The target is a DUF35 domain-containing protein from Micromonosporaceae.

Target sequence: MDAGRVWRLYHRGELVGEIDEQSHDFPWTYGRFRPLPGFEPLRPLFVARSAALDADDDETMIRIGDEIRAAVTMTHPDGRPVAEFLLSIEDDEAGFRWHDEPFEDG

The site spans a set of strands and the helices beside them, mixing aromatic and aliphatic side chains with many acidic ones. The binder is a nanobody (VHH) of 124 residues.

Starting nanobody: QVQLQESGGGLVQPGGSLRLSCAASGFTLGPYQISWVRQAPGEGREWVSDILIYLNSTFYADSVKGRFTIARDNVKNTLYLLMDSLKSDDTAVYYCARTKTLLPPRNREENMHWGQGTQVTVSS

Numbering is sequential along each chain and follows no antibody scheme. The target's strands present W28, Y30, L86, S88, E90 and R97, while its helices supply L53, D58, M61 and I62. In the starting complex, the nanobody's CDR3 reaches across both regions, CDR2 lies near target R97, and CDR1 meets target D58.

All structures and outcomes here are computed predictions, and none comes from an experiment. Each mutant is compared with its parent, the best design so far. Mutations are always in the nanobody.

Mutant 1 combines K100N and R106H in CDR3. K100 rests against target L53 and M61 and forms salt bridges with D56 and D58, while R106 pairs with target D54 and E90. Predicted affinity decreases. The model cannot place this mutant reliably, so its contacts are unknown. Losing positive charge beside acidic residues is a plausible cause, though the two mutations cannot be judged separately.

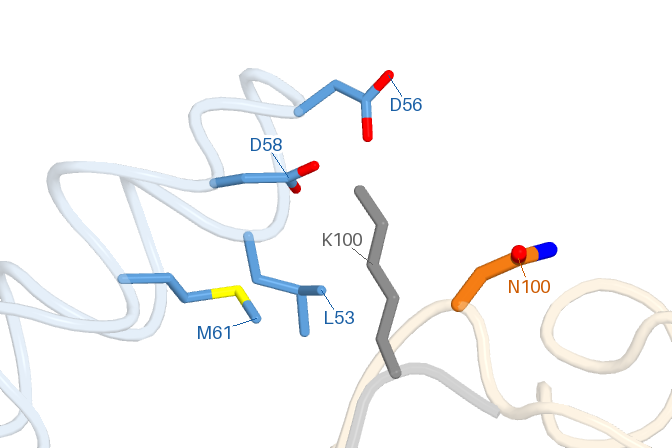
K100N laid onto the parent's pose, with the old side chain gray, the new one orange, and target L53, D56, D58 and M61 blue. Throughout, dashed lines are the polar contacts of just the one model drawn; the text counts only contacts that most of the models share.

Mutant 2 is P105L, at a CDR3 proline that lies against target W28. The prediction is about level, and the parent stays. The leucine contacts target Y30, S88 to E90 and E93 to G95, with a backbone hydrogen bond to S88. Elsewhere, P31 leaves target I62 and R108 loses its salt bridge to target D25, so gains and losses may cancel.

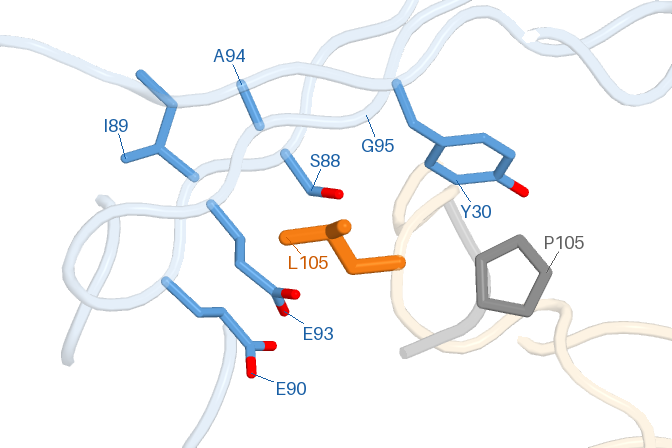
P105L near target Y30, S88 and E90, with the parent laid onto the new pose.

Mutant 3 carries Y54T in CDR2, where the tyrosine only grazes target D66 and R69. It comes out behind in the prediction. No dependable pose emerges, and the tyrosine's light contacts do little to explain the loss. A small, branched threonine may support the loop less well than an aromatic ring.

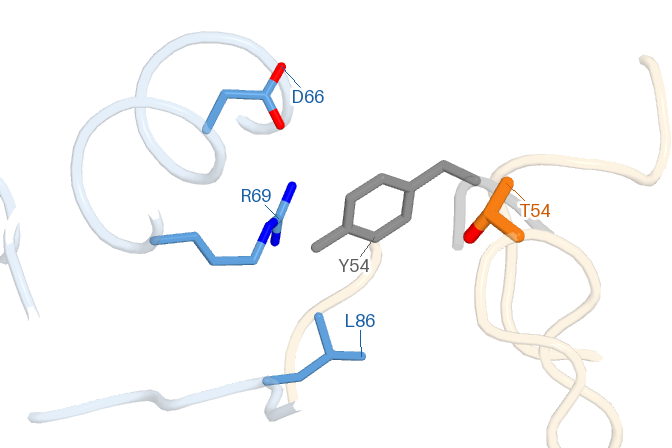
Y54T beside target D66, R69 and L86.

Mutant 4, N56L, changes a CDR2 asparagine that brushes the target's tail, F103 to G106. The mutation is predicted to impair binding. The mutant's placement is uncertain and the contacts offer no clear reason, although leucine may be a poor substitute for a polar residue that often suits turns.

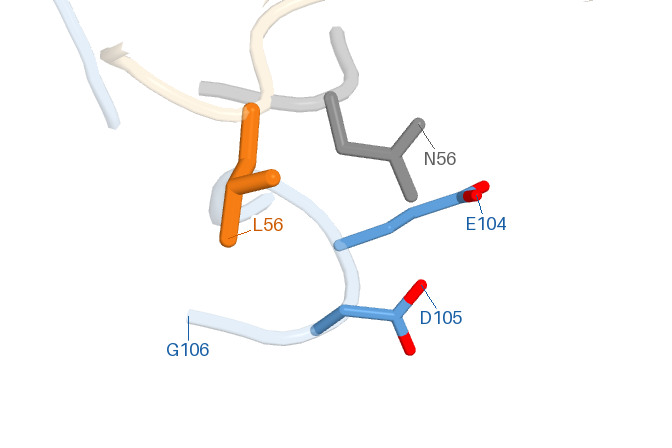
N56L near target E104, D105 and G106.

In mutant 5, F59S replaces a CDR2 ring that sits against target R97 and H99. By the model, this mutant is less likely to bind. Its pose is unresolved. Serine probably cannot supply the broad, flat surface that phenylalanine offers to arginine and histidine side chains.

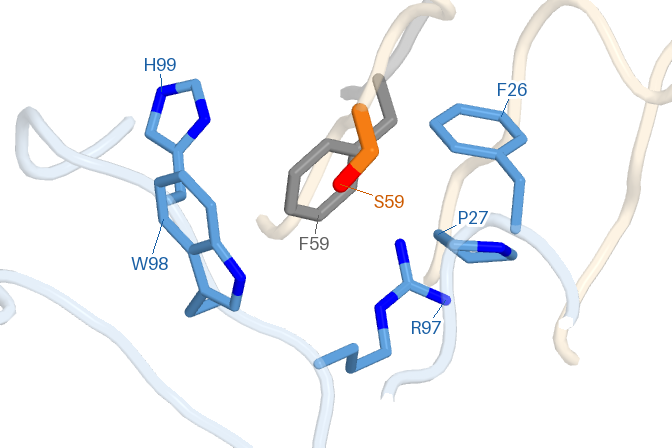
F59S with target F26, P27, R97, W98 and H99.

Mutant 6 is R108Y, at the CDR3 arginine paired with target D25. Predicted affinity is essentially unchanged, and the mutation is not kept. The tyrosine finds no lasting partner, and R106 stops packing against target E90. The salt bridge to D25 seems dispensable in this parent, perhaps because water competes for its charges.

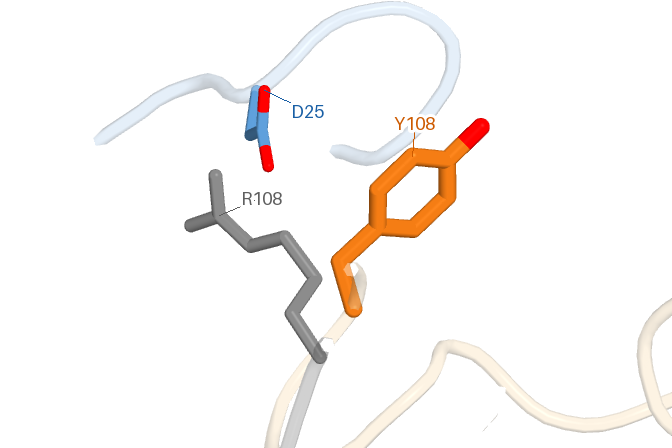
R108Y and target D25.

Mutant 7 introduces K100W, at the lysine that touches target L53 and M61 and pairs with D56 and D58. The modelled interface deteriorates. There is no trustworthy pose to inspect, but tryptophan is bulky and uncharged, and likely cannot serve both the nonpolar and the acidic neighbours as lysine does.

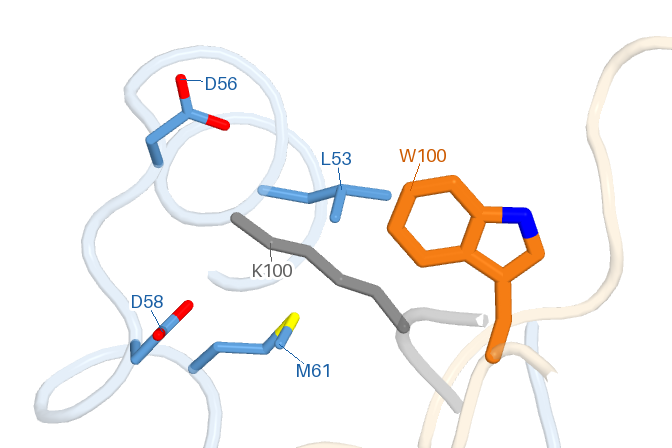
K100W among target L53, D56, D58 and M61.

Mutant 8 pairs Y54F with R108Q. Y54 lightly touches target D66 and R69, and R108 bridges to target D25. The pair falls behind the parent in the prediction, with no settled binding geometry. Since position 108 tolerates tyrosine, suspicion falls on the missing Y54 hydroxyl, but neither mutation is tested alone.

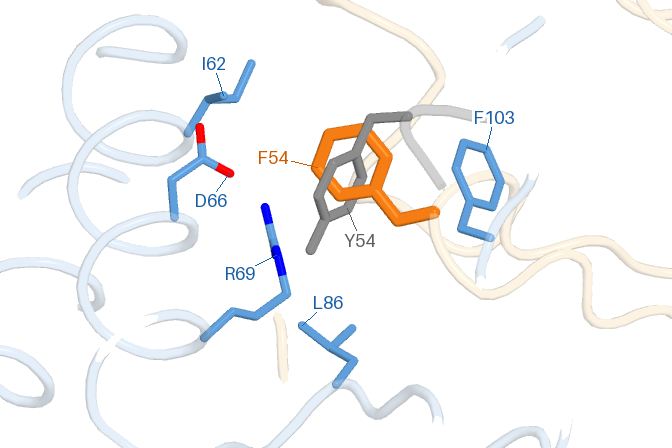
Y54F with target I62, D66, R69, L86 and F103.

Mutant 9 is D50Q, at the CDR2 aspartate that forms a salt bridge with target R97. Predicted affinity drops. The model is unsure where the mutant sits. Glutamine can still make hydrogen bonds, but it is longer and neutral, which suggests that polarity alone is insufficient here.

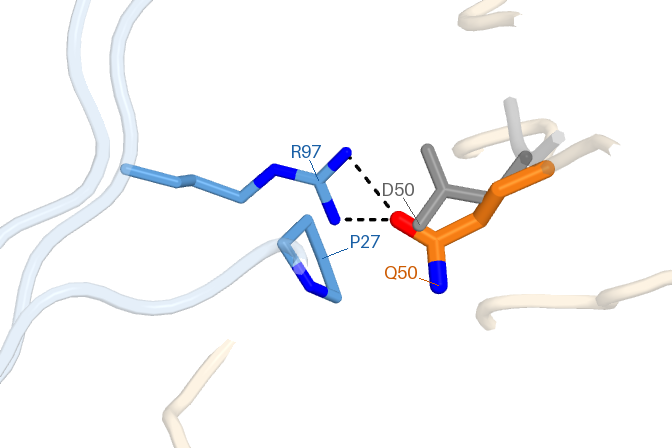
D50Q beside target P27 and R97.

Mutant 10, D50L, gives the same partner of target R97 a nonpolar side chain. This too is predicted to impair binding, and again no reliable complex results. Leucine is close to aspartate in shape, so the lost negative charge is the simplest explanation for both substitutions.

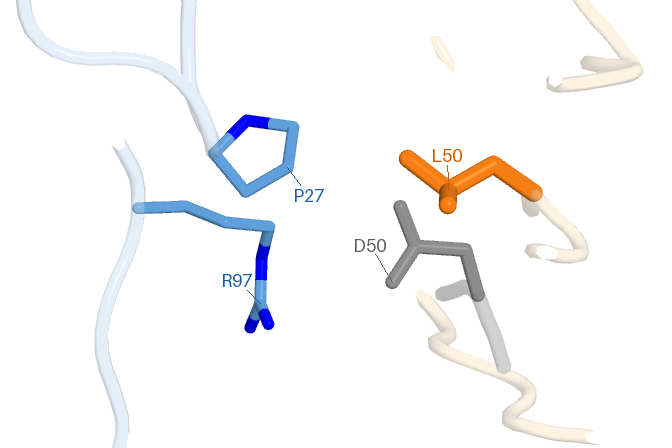
D50L beside target P27 and R97.

Mutant 11 carries K100Y, at the lysine spanning target L53, M61, D56 and D58. The model rates it less likely to bind and leaves its pose undetermined. Asparagine (in a double mutant), tryptophan and tyrosine differ widely in size, yet all remove the charge, which points to a need for a cation here.

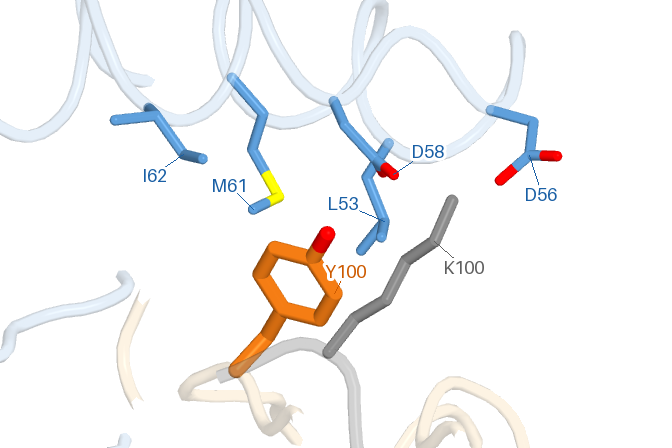
K100Y among target L53, D56, D58, M61 and I62.

Mutant 12 is T101P, at a CDR3 threonine with no consistent contact to the target. Predicted affinity increases greatly, and this mutant becomes the parent. The proline nestles against target W28 and L53, and the pose shifts. Nanobody Q33 moves its hydrogen bond from target R97 to W28, D50 gains contact with target P27, and S57 makes a backbone hydrogen bond to target R97. In CDR1, P31 leaves target I62 and Y32 loses its hydrogen bond to target D58. Proline probably helps both by adding nonpolar contact and by restricting CDR3 to a shape that fits the site.

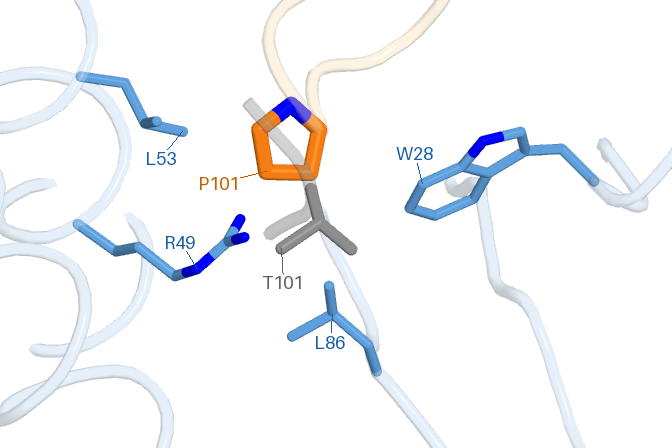
T101P with target W28, R49, L53 and L86.

Mutant 13 makes L102Y in CDR3, where the leucine now leans on target L53. The modelled interface deteriorates sharply. In a shifted pose, the tyrosine meets target I62, G65 and L86 and hydrogen-bonds to D66. Nanobody Y32 regains its bond to target D58, but D50 parts from target P27 and Y54 from target I62. The larger ring appears to find room at the expense of the surrounding fit.

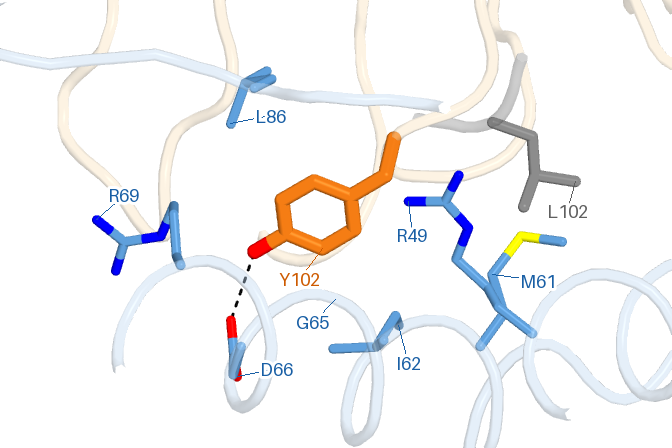
L102Y near target I62, G65, D66 and L86, with the parent laid onto the new pose.

Mutant 14, P101Y, replaces the proline lying against target W28 and L53. It comes out far behind in the prediction. The tyrosine contacts target M61 instead, and the pose moves: Q33 returns from target W28 to R97, and the contacts that D50 and S57 gained with proline disappear. This reversal suggests that proline's compact, constrained shape matters more than side-chain surface.

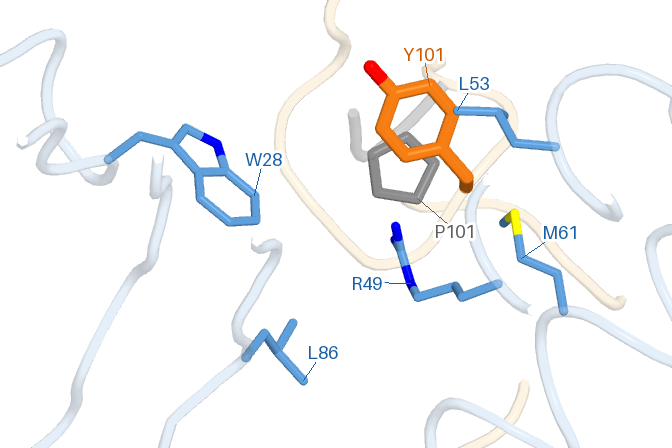
P101Y with target W28, L53 and M61.

Mutant 15 is T58I, at a CDR2 threonine in marginal contact with target H99. It is predicted to improve binding, and T58I joins T101P in the parent. Isoleucine touches H99 just as faintly, so the contacts do not explain the gain. An effect on the nanobody's own local structure is possible.

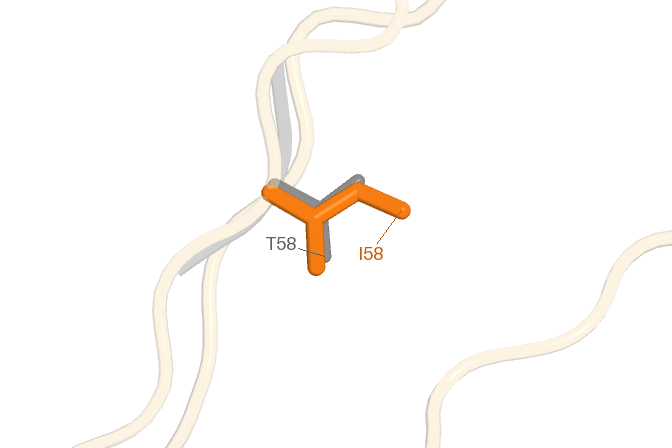
T58I, with no target residue close enough to be drawn.

Mutant 16 combines Y32L in CDR1 with L103I in CDR3. Y32 only skims target D58, while L103 lies across target S88, I89, E90, E93 and A94. Predicted affinity falls steeply. L32 has no stable target contact, I103 keeps only E90, and P101 loses its packing against target L86. Branching nearer the backbone may fit the strands poorly, but the change in CDR1 could also contribute.

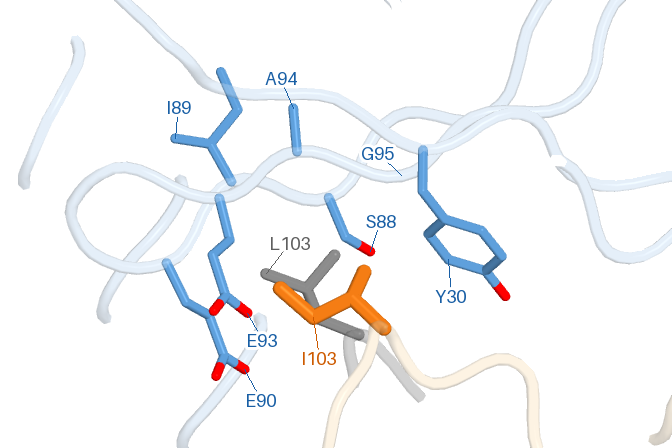
L103I beside target S88, I89, E90, E93 and A94.

Mutant 17 repeats L102Y on the parent that now includes I58, with the leucine still against target L53. By the model, binding becomes less likely. The tyrosine again goes to target I62 and L86 as the pose shifts. Y54 loses target I62, and N56 loses a hydrogen bond to the backbone of target E104. As before, the rearrangement seems to cost more than the ring adds.

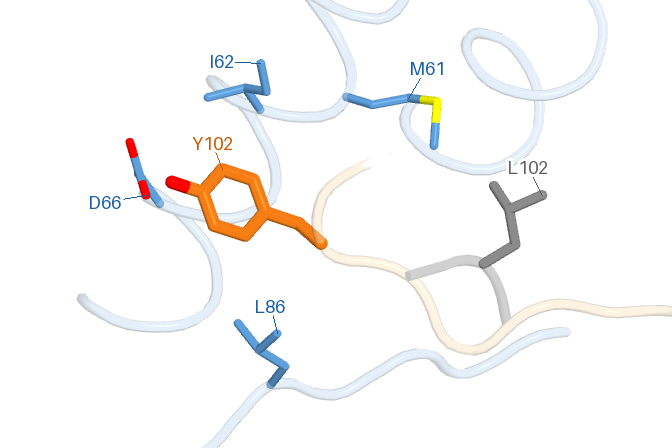
L102Y near target M61, I62, D66 and L86, with the parent laid onto the new pose.

Mutant 18 combines L102Y and P104F in CDR3. L102 contacts target L53, and P104 hardly reaches target E93. The pair comes out ahead in the prediction, and both mutations are kept. Y102 now sits among target W28, R49, M61, L86, L87 and S88, with a backbone hydrogen bond to S88. F104 covers target Y30, S88, E90, E93 and A94, and L103 adds a backbone hydrogen bond to target Y30. P101 trades target W28 and L86 for M61. Because L102Y alone is unfavourable on the same parent, P104F makes the difference, perhaps by freeing the backbone and anchoring the loop so that the tyrosine can sit elsewhere. Its effect without Y102 is untested.

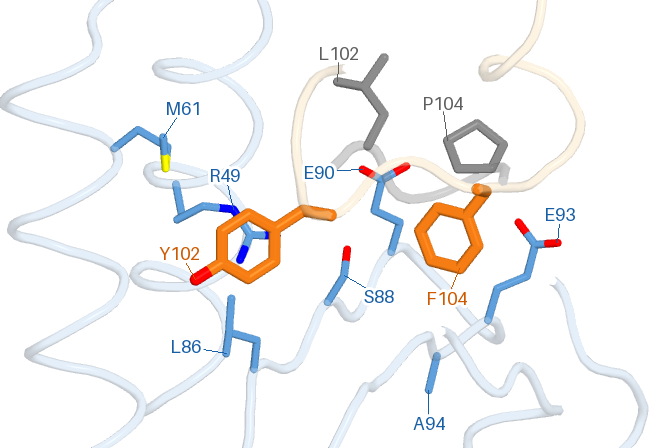
L102Y and P104F with target R49, M61, L86, S88, E90, E93 and A94.

Mutant 18 is the best design overall. It carries T58I, T101P, L102Y and P104F, stands far ahead of the start in the prediction, and has a confidently modelled interface.

Final nanobody: QVQLQESGGGLVQPGGSLRLSCAASGFTLGPYQISWVRQAPGEGREWVSDILIYLNSIFYADSVKGRFTIARDNVKNTLYLLMDSLKSDDTAVYYCARTKPYLFPRNREENMHWGQGTQVTVSS

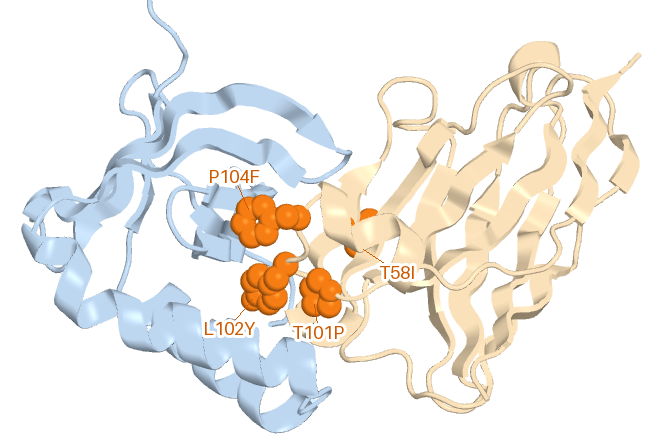
The final complex, with the target pale blue, the nanobody pale orange, and side chains that differ from the start as orange spheres.

Against this target, the predictions favor a CDR3 that places rings on the nonpolar surface and positive charges beside the acidic residues. That means lysine at 100 near target D56, proline at 101, and tyrosine at 102 together with phenylalanine at 104, covering the strands around target W28, Y30, L86 and S88. L103 and R106, the latter paired with target E90 and E93, are reasonable to retain, although each is changed only in a double mutant. Positions 105 and 108 each tolerate a substitution in the starting design.

In CDR2, the predictions favor aspartate at 50 opposite target R97, phenylalanine at 59 against target R97 and H99, tyrosine at 54, asparagine at 56 and isoleucine at 58. They argue against neutral side chains at 50 or 100, small ones at 54 or 59, tyrosine at 101, and tyrosine at 102 while 104 remains proline.